Engineer: The target is a PqqD family peptide modification chaperone from Actinomycetes.

Target sequence: MRLRDGVHAILTDTAGALLDERSGRWTHLSGTAAVALRLLLSTEERRQAIEEFAGRFAVPREQAEQDLLAVERGLTDRGLLAAPRRRGRRWWR

Starting binder: SKFEKFLKILEKKAKGIKEEELDLFHDIFYEAAAEEAKDEDELEEMYESIDEAFEKMYEEADEQ

Backbone model:
């Protein structure tokens, strides 16, 4: 998972902020959401991110998975994530 | 650094930010500086840079 070019993040242990240069909009993240995002960006495997989040906040693994999915969905809905698309596929038009 | 780049972009967009939202950014920047700074001297320099930038942003918010 990666942030889209032009999206800037500042993440702490207790809060976070995302700024989208394209729209000029910003998004505040709670400490839980900020930790979730940091794990999603730094960890290559989603399962590992889920386990680390669950351990840190002492919540069941299913709850941790739901929390991480909610953060990822929120960023997707706001257009803040880079698309996982293959380069060159657009030329088929 | 990414810290300074984020701060500069935030200054550029300040006109669209309410005073209460500036408080949230201010606190986040202080926390980020505390996590990033290598020693007390660097932390003090980062705080001064943060305060300088936010002073300008608060002044612009008041002009609305």

Analyst: All structures and outcomes here are computational predictions, not measurements.

Engineer: What does the first trial, L10V/F25Y, do?

Analyst: It is predicted to be beneficial and becomes the parent. In the binder's second helix, Y25 keeps phenylalanine's contacts with target A17 and W26, reaches T27 and H28, and hydrogen-bonds to the H28 backbone. In the first helix, L10 only grazed target L19, whereas V10 rests against L19 and W26. The new hydroxyl and closer packing may both help, but their effects cannot be separated.

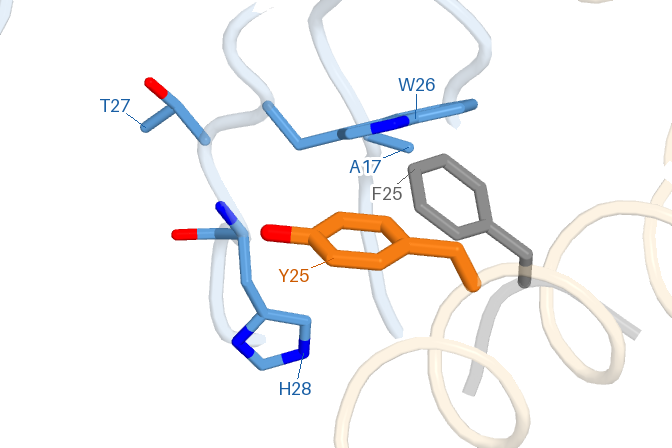
F25Y near target A17, W26, T27 and H28, with the old side chain gray, the new one orange and target residues blue. Throughout, dashed lines are the polar contacts of just the one model drawn; the text goes by what most predictions agree on, which may be fewer bonds.

Engineer: What about K13R in the first helix?

Analyst: That is expected to hurt, so K13 stays. Either side chain lies against target E21, but the binder's K15 loses contact with target S23 and G24. The bulkier arginine may disturb that neighboring loop.

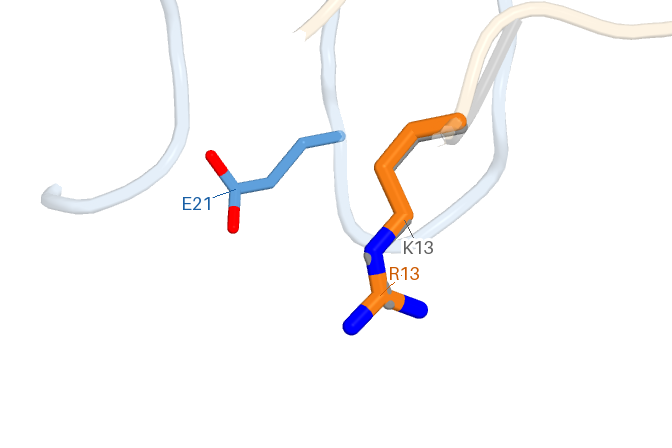
K13R beside target E21.

Engineer: And A32G, in the second helix?

Analyst: By the model, this design is more likely to bind, and it becomes the parent. Alanine sat against target I10, while glycine only brushes I10 and T12. Binder I28 gains contact with target I10, and binder E35 leaves target T12. Glycine usually destabilizes helices, but losing the methyl group may let this one settle differently against the target.

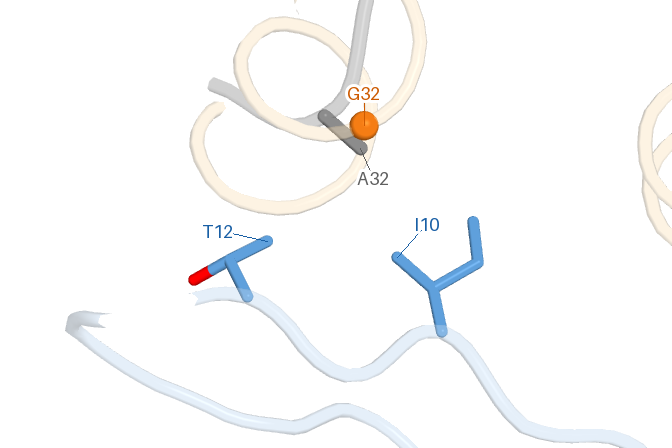
A32G near target I10 and T12.

Engineer: How does F6E/F29Y fare?

Analyst: It is predicted to be strongly deleterious and is dropped. F6, in the first helix, covered target H8, A9, I10 and L19, while glutamate hardly reaches H8. Binder F3 and I28 also lose target I10. Y29 keeps phenylalanine's contacts with target I10 and W26. A charge on this largely hydrophobic patch is the likelier culprit, though the pair leaves that uncertain.

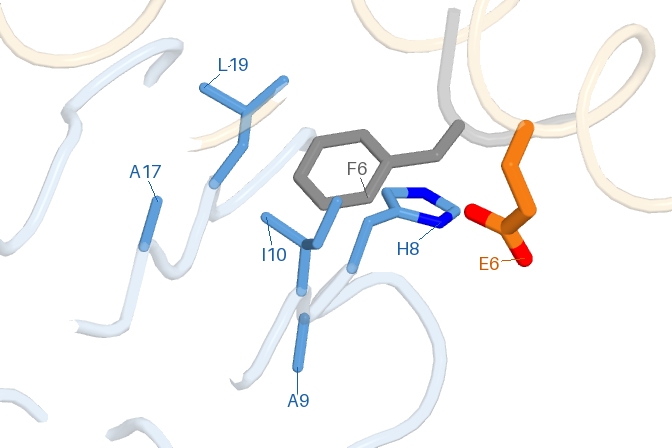
F6E with target H8, A9, I10, A17 and L19.

Engineer: What happens with F6I/K12R?

Analyst: This pair is expected to hurt badly, and the parent stands. Isoleucine retains target H8 and I10 but loses A9 and L19, and binder position 12 has no lasting target contact either way. A new salt bridge from binder E35 to target R38 does not rescue the design. I suspect the missing ring, though this trial alone cannot assign blame.

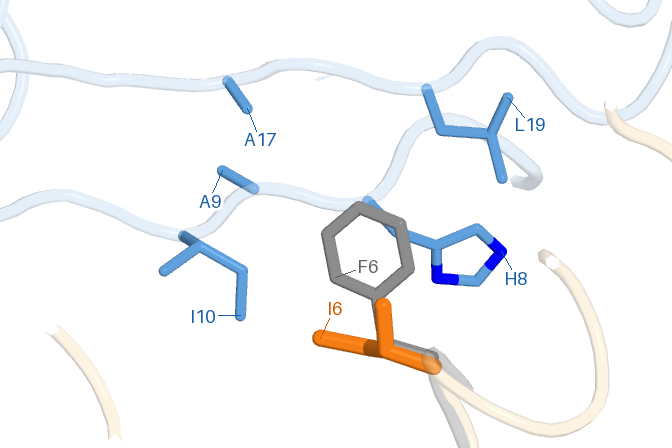
F6I with target H8, A9, I10, A17 and L19.

Engineer: Does A34E change anything?

Analyst: It is predicted to be neutral and is not kept. Neither side chain at this second-helix position holds a contact with the target, which may be why the charge is tolerated. Binder E35 regains target T12, to no evident benefit.

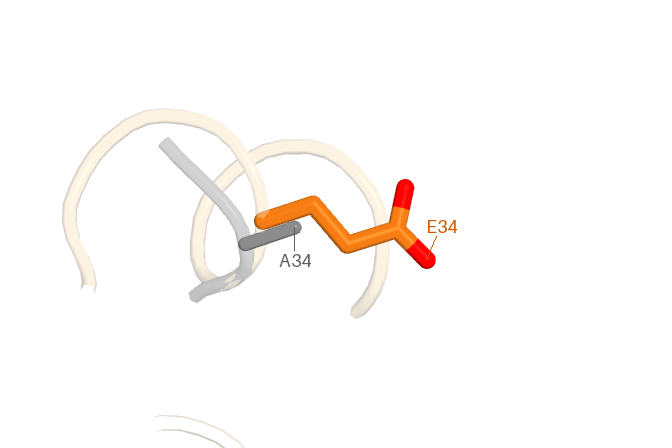
A34E, with no target residue close enough to draw.

Engineer: What about M57L, in the third helix?

Analyst: It is expected to help, and joins the parent. Methionine leaned on target W26, whereas leucine only skims it, and binder E35 picks up target T12. These contacts do not explain the gain. Leucine might suit the binder's own core better, but that is conjecture.

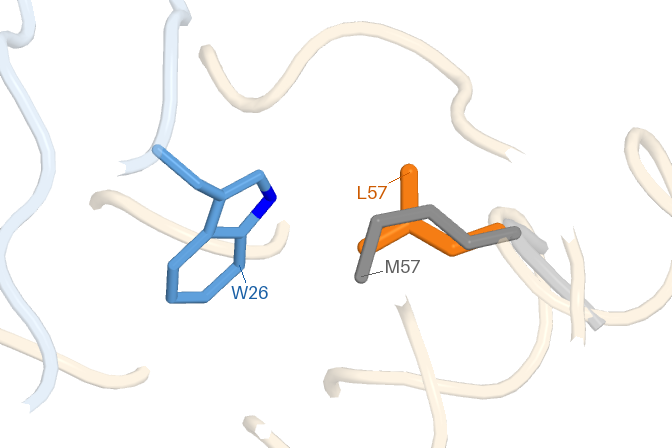
M57L beside target W26.

Engineer: And I17A, in the loop after the first helix?

Analyst: The model makes this one less likely to bind, so I17 stays. Isoleucine touches target W26 and alanine does not, which probably leaves that large ring with less hydrophobic cover.

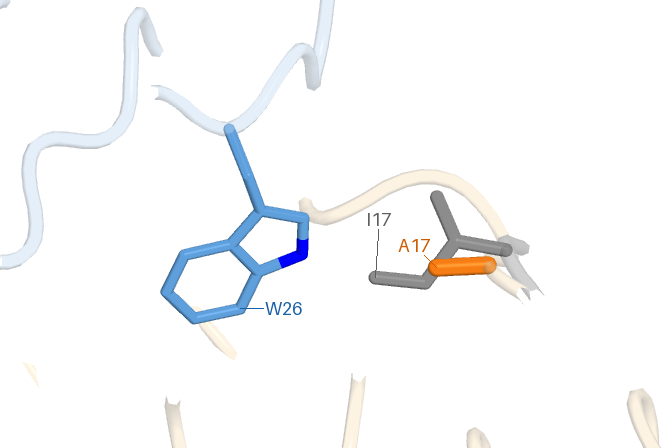
I17A near target W26.

Engineer: How does K5R do in the first helix?

Analyst: It is predicted to be deleterious and is set aside. The parent's lysine has no persistent target contact. Arginine grazes target H8, and binder F6 gains target W26, so the contacts offer no clear reason for the setback.

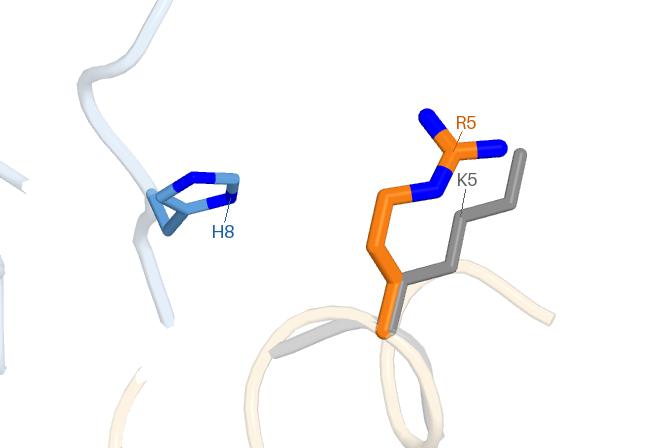
K5R near target H8.

Engineer: What does reversing a charge with K2E do?

Analyst: It is expected to hurt, so K2 remains. Neither residue engages the target from this spot at the start of the binder. Longer-range electrostatics could matter, but the contacts give no explanation.

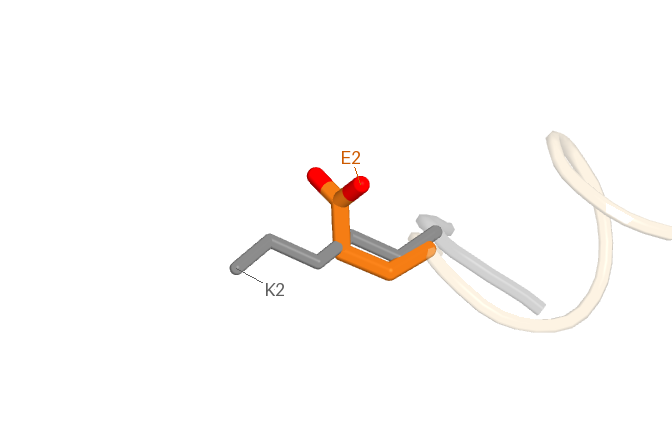
K2E, with no target residue near enough to show.

Engineer: What if K5R is paired with a third-helix mutation, as K5R/K56V?

Analyst: That design is much less likely to bind, by the model, and is discarded. R5 again skims target H8, and position 56 stays clear of the target. Binder K15 loses target S23 and G24, including its backbone hydrogen bond. The drop exceeds that of K5R alone, suggesting that K56V adds harm in this pairing, perhaps because valine is poorly suited to helices.

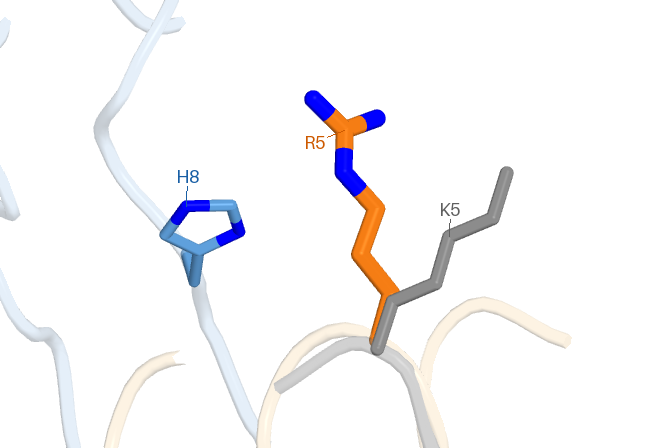
K5R, from the K5R/K56V pair, near target H8.

Engineer: What about F29I, in the second helix?

Analyst: The prediction is neutral, and the parent keeps F29. Isoleucine holds target W26 but gives up target I10, as does binder I28. Meanwhile binder F6 gains target W26 and binder I9 gains target L19. These shifts may cancel out, and a ring seems dispensable here.

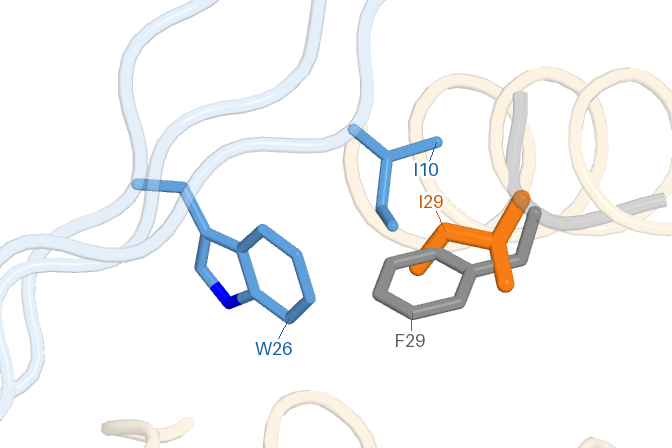
F29I with target I10 and W26.

Engineer: How does E35D/F54Y turn out?

Analyst: It is predicted to be severely deleterious and is not carried forward. In the parent, E35 of the second helix touches target T12 near the like-charged D13, and F54 of the third helix meets target W26. The mutant cannot be placed reliably on the target, so there are no new contacts to interpret, and either mutation could be responsible.

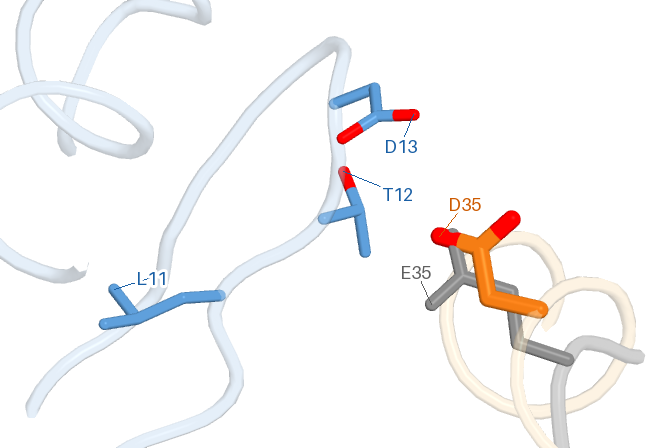
E35D with target L11, T12 and D13.

Engineer: And K15H, in the loop?

Analyst: That is expected to hurt considerably, so lysine stays. K15 lies along target S23 and G24, with a backbone-to-backbone hydrogen bond to G24. Histidine still touches G24 but bonds to the S23 backbone instead, and binder F54 loses target W26. The shorter, stiffer side chain may shift how the loop sits.

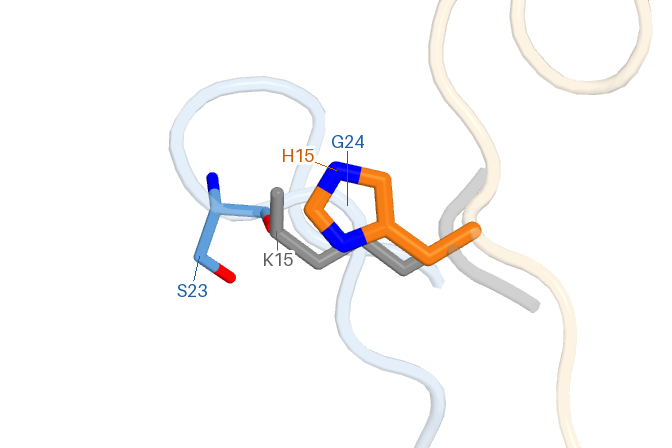
K15H beside target S23 and G24.

Engineer: What does I17V do?

Analyst: It is predicted to make little difference, and I17 is retained. Valine only brushes target W26, but binder K15 gains a hydrogen bond to that residue involving the backbone. Compared with alanine, valine may keep just enough branched bulk to support the loop.

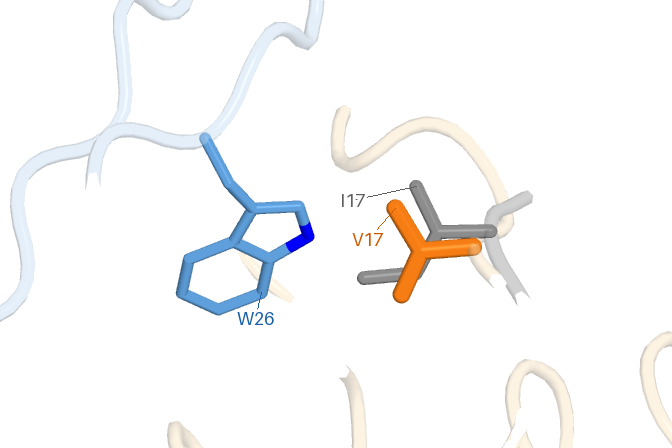
I17V near target W26.

Engineer: What about a larger ring, with Y25W?

Analyst: By the model, binding becomes far less likely, and Y25 stays. Tryptophan meets target L19 and W26 but loses A17, T27, H28 and the hydrogen bond to the H28 backbone. Binder K15 also lets go of target S23 and G24. The larger ring lacks the hydroxyl and apparently cannot occupy tyrosine's place.

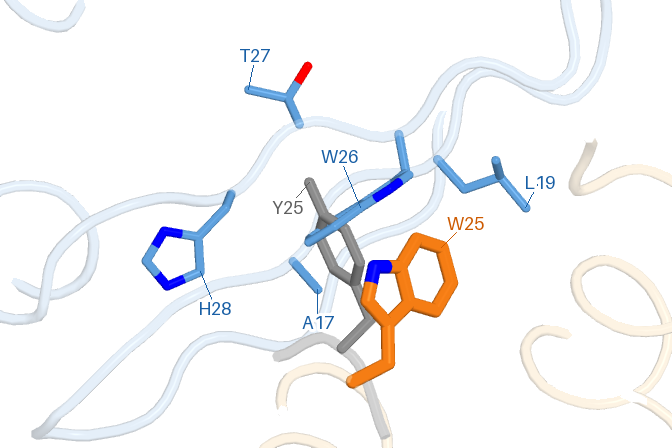
Y25W with target A17, L19, W26, T27 and H28.

Engineer: And F6I on its own?

Analyst: It is predicted to be strongly deleterious, so F6 is kept. Isoleucine again holds target H8 and I10 while losing A9 and L19, and binder K15 loses target S23. F6I therefore does heavy damage without K12R. Hydrophobicity alone seems insufficient here, and the ring's breadth probably matters.

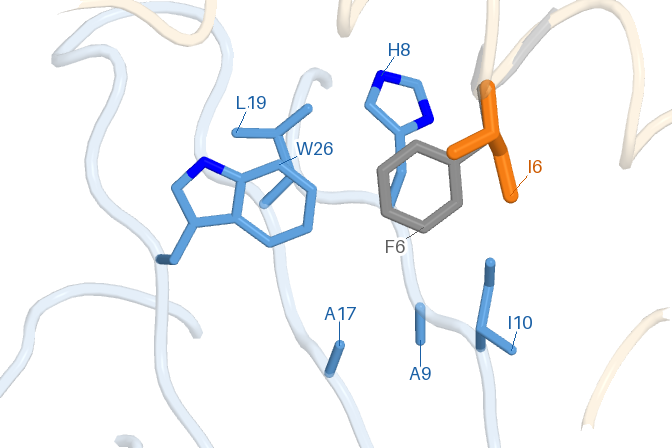
F6I with target H8, A9, I10, A17, L19 and W26.

Engineer: Which design comes out best overall?

Analyst: The one carrying L10V/F25Y/A32G/M57L. It is predicted to be far more likely to bind than the start, and its interface is modelled with confidence.

Final binder: SKFEKFLKIVEKKAKGIKEEELDLYHDIFYEGAAEEAKDEDELEEMYESIDEAFEKLYEEADEQ

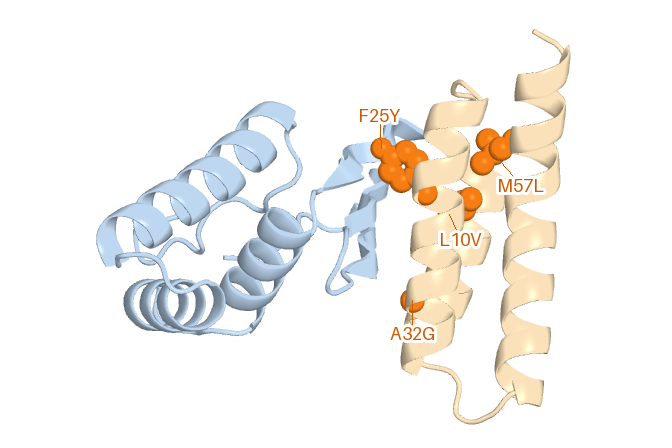
The final complex, with the target pale blue, the binder pale orange and side chains that differ from the start as orange spheres.

Engineer: So what does this target want from a binder?

Analyst: The predictions favor hydrophobic cover across the target's strands, especially I10, A17, L19 and W26, with hydrogen bonds at the edges. On the binder, they favor phenylalanine at 6 to span target H8 through L19, tyrosine at 25 to reach the target's H28 backbone, and lysine at 15, where the loop bonds to target G24. Binder V10, I17, F29 and F54 surround target W26, with valine tolerated at 17 and isoleucine at 29. Binder I28 covers target I10 and A15 through A17, and binder E31 hydrogen-bonds to target T12 and T14, though neither is mutated in any trial. Glycine at 32 and leucine at 57 are preferred despite making less direct contact.

On the binder, the predictions argue against losing the ring at 6, enlarging it at 25, trimming 17 to alanine, or replacing the lysines at 13 and 15 with arginine and histidine, respectively. They also disfavor K2E, K5R and the E35D/F54Y pair. Even a position with no steady target contact cannot be assumed free to change.